# Mutating a nanobody against a PqqA binding protein

The surface this nanobody covers on its target, a PqqA binding protein from Pseudomonadota, is made of helices, loops and a little strand, and it mixes charged, polar and hydrophobic side chains. All structures and binding outcomes here are computed, not measured.

Target sequence: MVDSTVVGVAAGSVPRFRRGFRFQWEPVQNGYVLLYPEGMVKLNESAGAILREVDGQRSVQDIISALEQAFPEAGSLADDVNEFLQHAREQHWIELS

Starting nanobody: QVQLQESGGGLVQPGGSLRLSCAASGSISSIYIMGWYRQTPGNQRELVATINFLATADYADSLKGRFTISRENAENTVYLQMNSLKPEDTAIYYCKYEDERYGPDAEPYWGQGTQVTVSS

Computed backbone of the complex, before any changes:
Amino acid sequence: MVDSTVVGVAAGSVPRFRRGFRFQWEPVQNGYVLLYPEGMVKLNESAGAILREVDGQRSVQDIISALEQAFPEAGSLADDVNEFLQHAREQHWIELS
Amino acid sequence: QVQLQESGGGLVQPGGSLRLSCAASGSISSIYIMGWYRQTPGNQRELVATINFLATADYADSLKGRFTISRENAENTVYLQMNSLKPEDTAIYYCKYEDERYGPDAEPYWGQGTQVTVSS
């Protein structure tokens, strides 16, 4: 019997923003946003920090490692980042290849 | 369905220190922001400090240097170390939890509060 509370993304997959989305800092919102032709998604601080590492070239494992090195007091981030990237994929902000 | 348990409040002399703790339980997201707010009678709750799951902290400007927020990953617990306490720090301190997965959910969770009294 397999018992898993986390449906992970593959560690070797490479996230990238879906076509039409642009990730940027927005001073009026005092935060990161995703822009697309018909609107804007306002991002939380945590979403912004993770998505800032998405470049279409680094794997999920590399992104997790970079975040763990940048935020050493956070401890292990693999489960947190995987959960977030799965949600970002479900929201159609990113795709994985 | 998040429950927050604050502790560590009490009576302290000016110049003293206290450490507040807030443990979150229930349907806890792995991606969250937690923090402390305080309230005196007749006033709105004011920000004291927040910390997210990356351990990034933010503070009210007037409290920098005296208060430090930190967290314990394994227990979904945050701490507020309060040093050099002054009578104006007397307030009810509330813990706040927000699921930060992809934007603010409709409603944050608040604890019941813990009284901090700095005697003059």
């Amino acid at each position: 019997m397999v018992d898993s509370t986390v449906v992970g993304v593959a560690a070797g997959s490479v996230p990238r923003f879906r076509r039409g989305f642009r990730f940027q800092w927005e001073p009026v919102q005092n935060g990161y946003v995703l822009l697309y032709p018909e609107g804007m998604v306002k991002l939380n601080e945590s979403a912004g920090a993770i998505l800032r590492e998405v470049d279409g070239q680094r794997s999920v494992q590399d992104i997790i490692s970079a975040l763990e090195q940048a935020f050493p007091e956070a401890g292990s981030l693999a489960d947190d980042v995987n959960e977030f990237l799965q949600h970002a994929r479900e929201q159609h902000w990113i795709e994985l290849s | 369905q998040v429950q927050l348990q604050e502790s560590g409040g009490g009576l302290v002399q000016p110049g003293g220190s206290l450490r507040l703790s807030c443990a979150a339980s229930g349907s806890i997201s792995s991606i969250y922001i937690m923090g402390w707010y305080r309230q005196t009678p007749g006033n709105q709750r004011e920000l004291v400090a927040t910390i997210n799951f990356l351990a990034t902290a933010d503070y009210a400007d007037s409290l920098k240097g005296r208060f430090t927020i930190s967290r314990e990953n394994a227990e979904n617990t945050v701490y507020l170390q309060m040093n050099s306490l002054k009578p104006e720090d007397t307030a009810i301190y509330y813990c706040k939890y927000e699921d930060e997965r992809y934007g603010p959910d409709a409603e944050p969770y608040w604890g019941q509060g813990t009284q901090v009294t700095v005697s003059s």

Residues are numbered sequentially along each chain, not by an antibody scheme. Those labelled "target" belong to the target, and all others to the nanobody. Each candidate is made from the best design so far, the incumbent, and compared with it.

1. I33→T/Y102→R puts a small polar residue in CDR1 and a positive charge in CDR3. The starting design has no reliable pose, so neither old residue has known partners. Applied to this binder, the pair yields a far tighter predicted binder, which becomes the incumbent. Neither T33 nor R102 touches the target consistently, so contacts do not explain the gain. One or both may help shape the loops.

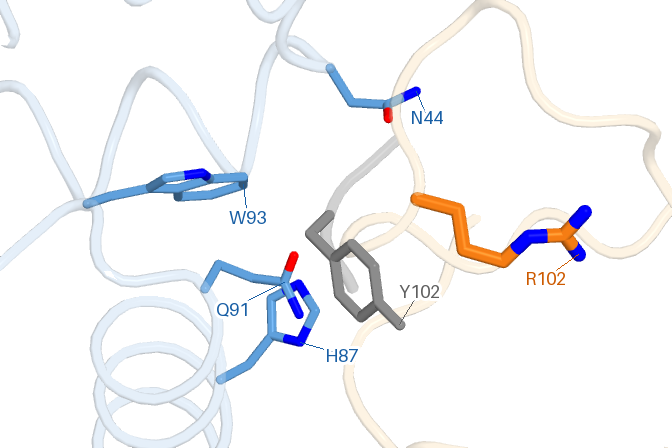
Y102→R with target N44, H87, Q91 and W93; in the close-ups the old side chain is gray, the new one orange and the target's residues blue. Here and below, any dashes link polar atoms that lie close in one sampled model; only those that persist from model to model count as bonds in the text.

2. S29→D/L54→V changes a CDR1 serine that hydrogen-bonds to target E83 and a CDR2 leucine that rests against target S46, F71 and L77. The predicted verdict is greatly reduced binding, and the incumbent stays. The model can no longer place the nanobody reliably. Aspartate may be repelled by target E83, and valine may be too short for the hydrophobic patch, but the pairing prevents blaming either.

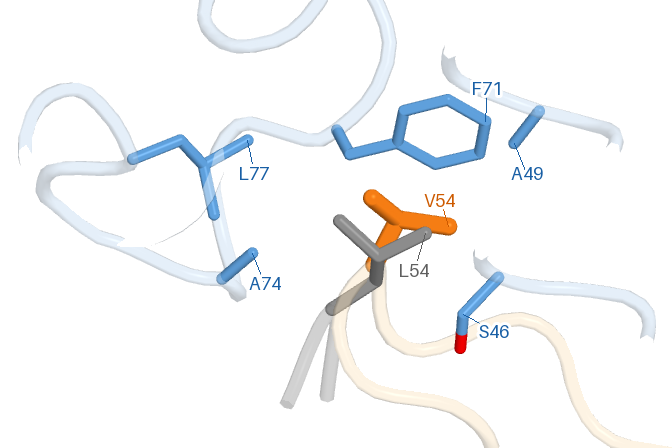
L54→V with target S46, A49, F71, A74 and L77.

3. S29→L/A55→K again replaces the serine bonded to target E83, along with a CDR2 alanine that sits against target E73 and A74. In this binder, the pair is predicted to reduce binding sharply, so it is dropped. L29 only grazes target E83. K55 keeps its contact with target A74 but forms no salt bridge to target E73, which suggests that a nearby opposite charge is not enough to make lysine useful.

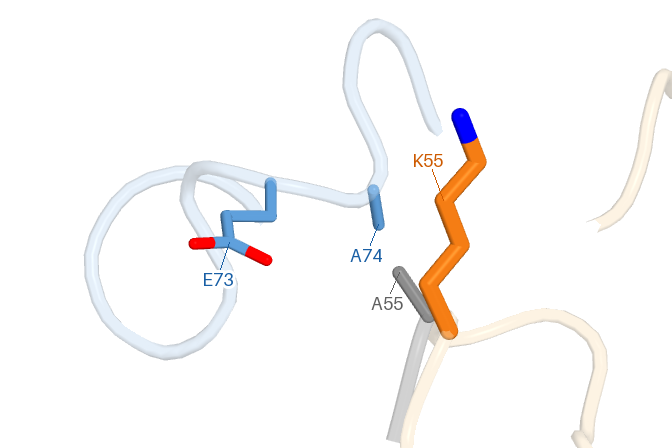
A55→K with target E73 and A74.

4. S30→R/D105→Y alters a CDR1 serine that hydrogen-bonds to target D80 and E83, and a CDR3 aspartate that forms a salt bridge with target K42. The pair appears strongly detrimental to predicted binding and is discarded. R30 lies along target D79, D80 and E83, with a salt bridge to the middle one and a backbone hydrogen bond to the last. Y105, however, finds no steady partner, while I31 leaves target E83 and P104 leaves target L43. The new charge pair may not compensate for loosening CDR3.

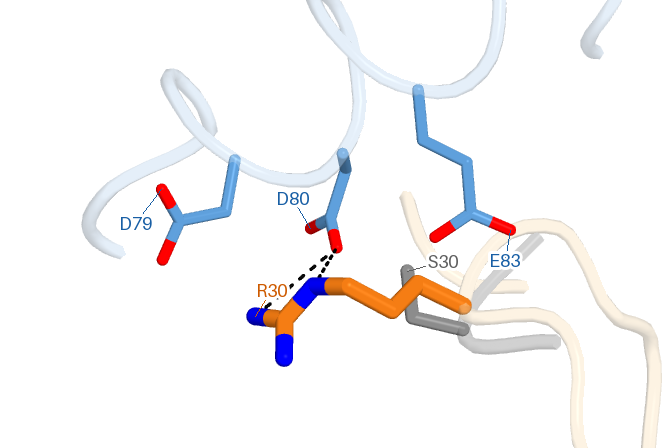
S30→R with target D79, D80 and E83.

5. N52→V/P104→G replaces a CDR2 asparagine that brushes target S46 and a CDR3 proline nestled against target K42 and L43. The pair yields a far looser predicted binder, leaving the incumbent in place. No dependable pose emerges. Glycine removes both the ring's contact surface and its restraint on the backbone, a plausible cost, although the change at 52 could matter as much.

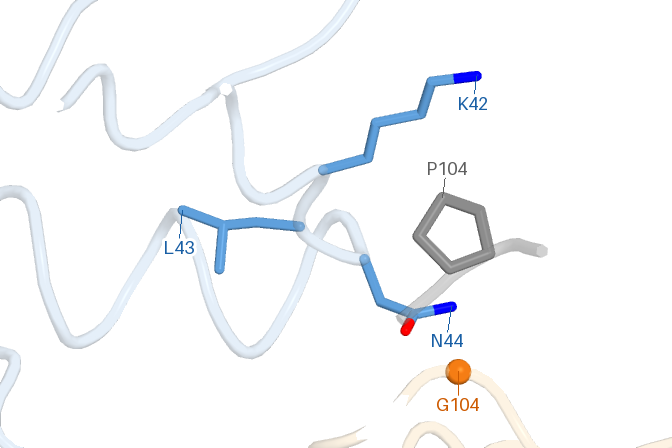
P104→G, laid onto the earlier design's pose, with target K42, L43 and N44.

6. R101→S shortens a CDR3 arginine that forms a salt bridge with target E83, leans on target H87 and hydrogen-bonds to that histidine through the backbone. The computed verdict is much weaker binding, and arginine stays. The pose becomes uncertain. Serine gives up charge and bulk at once, so this candidate cannot separate them, but it may offer too little surface to the target helix.

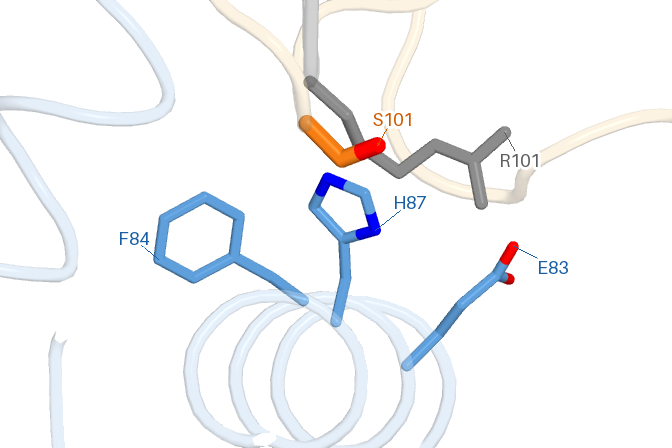
R101→S with target E83, F84 and H87.

7. E100→D trims one methylene from a CDR3 glutamate that hydrogen-bonds to target N44 and S46 and rests on the former. In this binder, the mutation boosts predicted binding, and the candidate becomes the incumbent. D100 still rests on target N44 and bonds to target S46, while E98 gains a hydrogen bond to target N44. The shorter side chain probably fits this polar spot with less slack, keeping its charge while letting a neighbor join in.

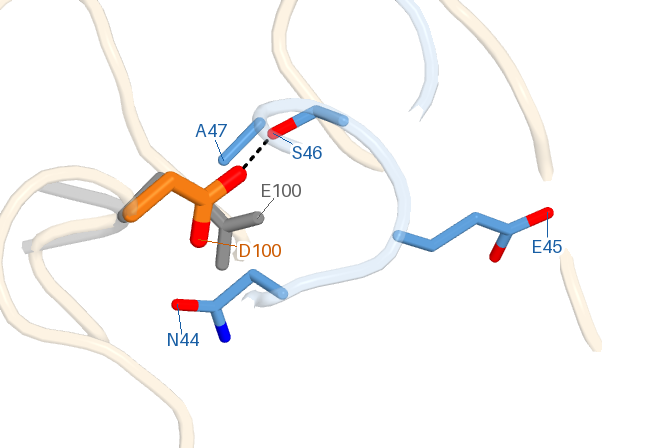
E100→D with target N44, E45, S46 and A47.

8. N52→R puts a long, charged side chain in place of the CDR2 asparagine, which now lies against target S46. It appears highly detrimental to modelled binding and is not kept. As with the earlier candidate carrying valine here, no reliable pose is found. Asparagine's modest contact hardly explains this, but a compact polar residue may be needed to fit the space or support the loop.

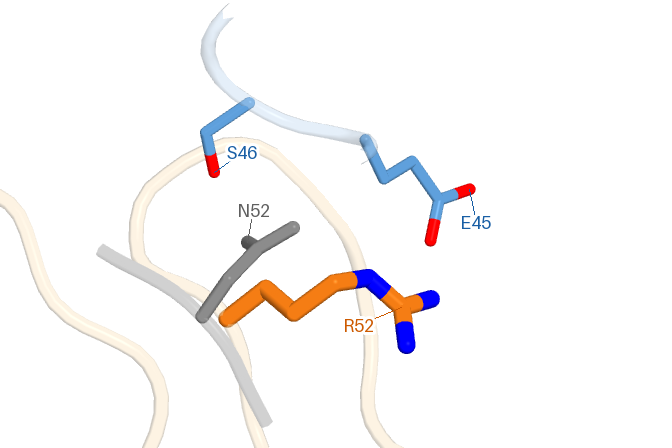
N52→R with target E45 and S46.

9. G103→L adds a side chain to a CDR3 glycine that makes a backbone hydrogen bond to target N44. The result is a much looser predicted binder, so the incumbent stands. L103 reaches target V41, and D100 gains a bond to target N44, but the bonds that G103 and E98 made to that asparagine vanish. So does the salt bridge from D105 to target K42. Glycine probably permits a close approach or backbone turn that leucine disrupts.

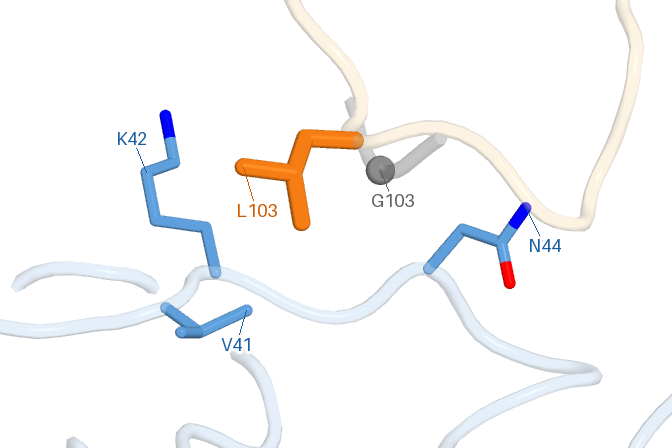
G103→L with target V41, K42 and N44.

10. L54→S/E98→Y replaces the CDR2 leucine on target S46, F71 and L77, and the CDR3 glutamate bonded to target N44. The predicted verdict is a steep fall in binding, and both mutations are dropped. The nanobody has no settled position. Both candidates that shrink L54 lose their pose, consistent with a need for hydrophobic bulk there, although each carries a second mutation.

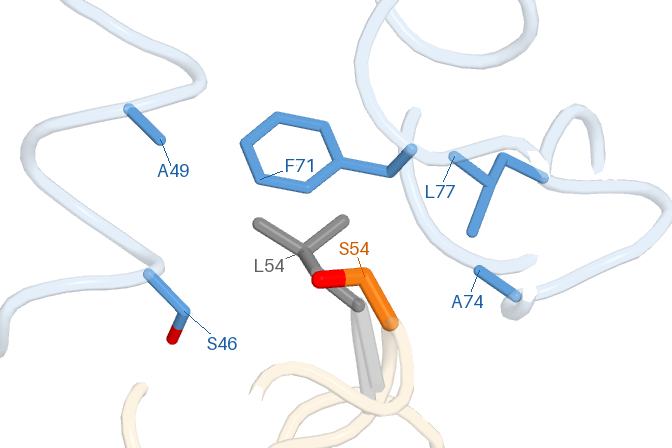
L54→S, laid onto the earlier design's pose, with target S46, A49, F71, A74 and L77.

11. P104→T swaps out the CDR3 proline, now in contact with target K42, L43 and N44. In this binder, it reduces predicted binding, though less severely than the earlier losses, and proline stays. T104 still touches target K42 and adds a backbone-to-backbone hydrogen bond with it. D100 gains a bond to target N44, and R101 meets target F84. Yet position 104 loses target L43 and N44, and G103 loses its backbone bond. Proline's shape and rigidity seem worth more than the added contacts.

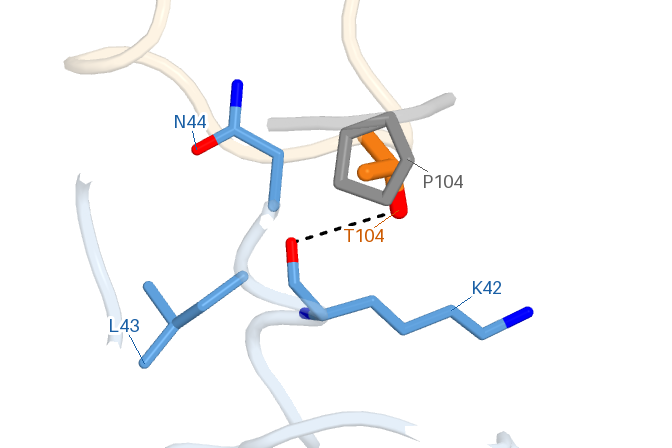
P104→T with target K42, L43 and N44.

12. S29→R/G103→L changes the CDR1 serine bonded to target E83 and the CDR3 glycine bonded to target N44. Together they appear very detrimental to predicted binding, and the incumbent holds. R29 scarcely reaches target E83, despite its opposite charge. L103 lies against target L43 and N44 without the backbone bond. D100 bonds to target N44 as E98 lets go, N52 leaves target S46, and P104 leaves target K42. Leucine alone already caused a large loss, so arginine's share is unclear.

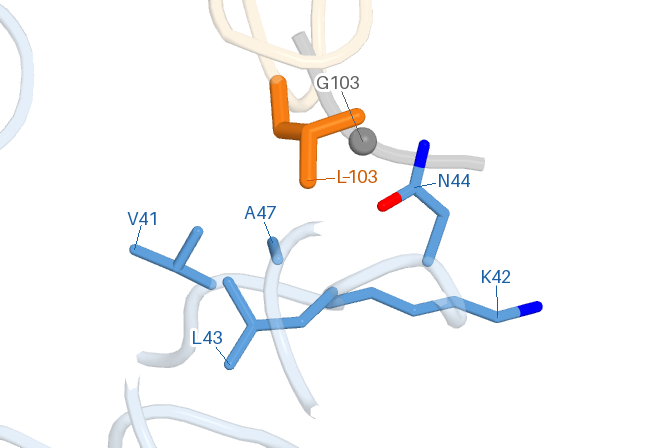
G103→L with target V41, K42, L43, N44 and A47.

13. S30→D puts an acid in place of the CDR1 serine that hydrogen-bonds to target D80 and E83. It yields a binder predicted to be about equivalent to the incumbent, and it is not carried forward. D30 sits close to both target acids, where repulsion would be expected. The contacts do not explain this tolerance, though it suggests that the serine's hydrogen bonds contribute little.

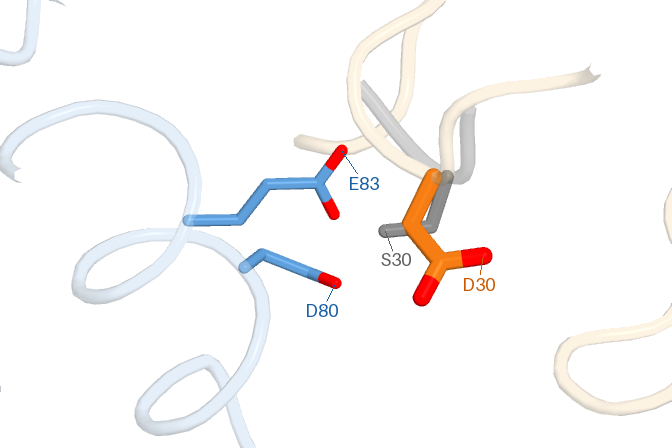
S30→D with target D80 and E83.

14. T56→V/R101→T changes a CDR2 threonine that only skims target E45 and F71, and the CDR3 arginine that engages target E83 and H87. The predicted verdict is improved binding, making this the incumbent. V56, with a methyl in place of a hydroxyl, settles against target F71. T101 loses the salt bridge but presses on target F84 and H87 and keeps the backbone bond. In CDR1, S29 and S30 give up their hydrogen bonds, S30 rests on target E83, and I31 meets target A47 and I50. Better nonpolar fit probably outweighs the lost polar contacts, though neither mutation can be credited alone. Threonine's extra methyl may supply what serine lacked at 101.

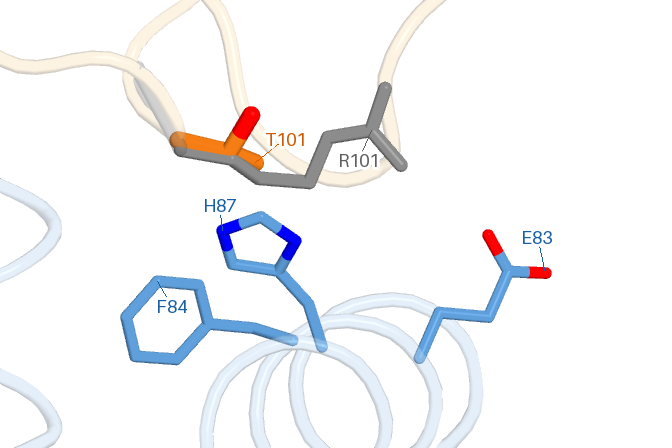
R101→T with target E83, F84 and H87.

15. G103→R/D105→E enlarges the CDR3 glycine bonded to target N44 and lengthens the aspartate paired with target K42. In this binder, the pair is predicted to reduce binding drastically, and it is set aside. No trustworthy pose remains. Glutamate preserves the charge but changes its reach, while arginine may crowd the loop, as leucine seemed to do at 103.

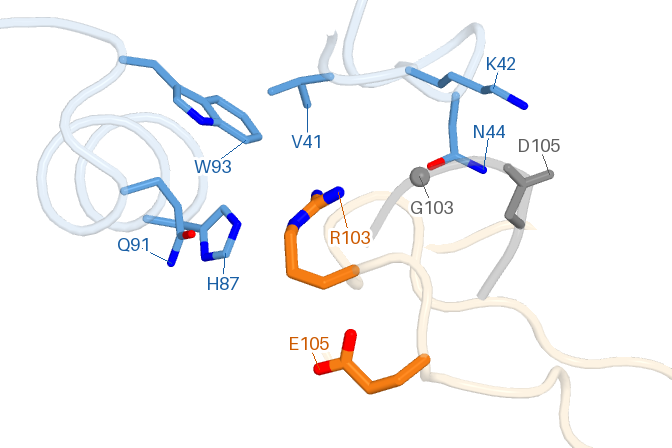
G103→R/D105→E, laid onto the earlier design's pose, with target V41, K42, N44, H87, Q91 and W93.

16. T101→L/P104→V replaces the CDR3 threonine on target F84 and H87 and the proline on target K42 and L43. The pair appears strongly detrimental to computed binding, so the incumbent stays. L101 keeps the threonine's contacts, but V104 loses target L43. CDR1 shifts too: I31 trades target A47 and I50 for target D80, and S30 hydrogen-bonds to target E83 instead of resting on it. Losing proline may again be costly, and the larger leucine may displace CDR1.

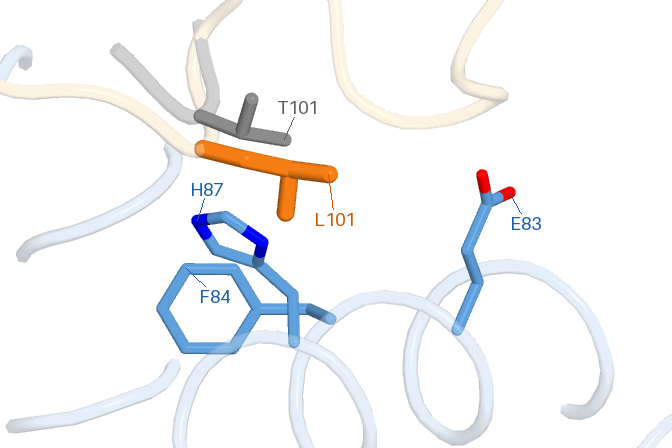
T101→L with target E83, F84 and H87.

The best design overall is candidate 14, which carries I33→T/T56→V/E100→D/R101→T/Y102→R. It has a confidently modelled interface and is predicted to bind far better than the start.

Final nanobody: QVQLQESGGGLVQPGGSLRLSCAASGSISSIYTMGWYRQTPGNQRELVATINFLAVADYADSLKGRFTISRENAENTVYLQMNSLKPEDTAIYYCKYEDDTRGPDAEPYWGQGTQVTVSS

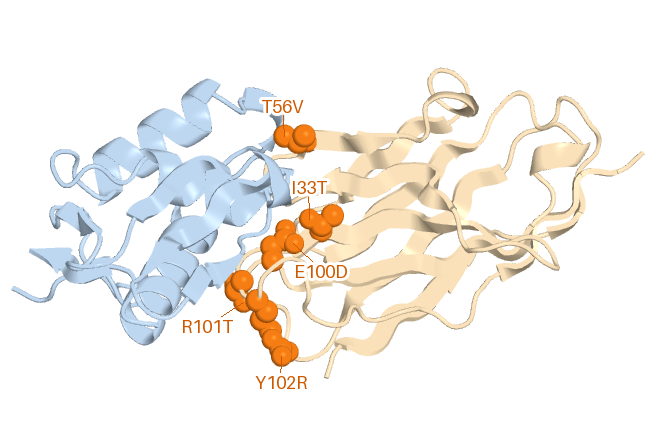
The whole final complex, with the target in pale blue, the nanobody in pale orange and the side chains that differ from the start as orange spheres.

Against this target, the predictions favor nonpolar side chains over its hydrophobic surface. I31 covers target A47, I50 and F84, and F53, never varied, covers target S46, I50, L77 and D80. L54 and V56 share target F71, while the small A55 fits against target E73 and A74. At 101, a compact threonine suits target F84 and H87, with no need for a salt bridge to target E83.

Along target K42 to S46, the predictions favor precise CDR3 geometry: a short acid at 100 for target N44 and S46, glycine at 103 for the backbone bond, proline at 104 against target K42 and L43, and aspartate at 105 for the salt bridge. They also favor keeping N52 and the T33/R102 pair, whose roles the contacts leave unclear.

The changes they disfavor are adding a side chain at 103, replacing P104, placing arginine at 52 and cutting 101 down to serine. On evidence from paired mutations only, they also argue against shrinking L54, altering D105 or setting long positive side chains beside the target's acids for charge alone.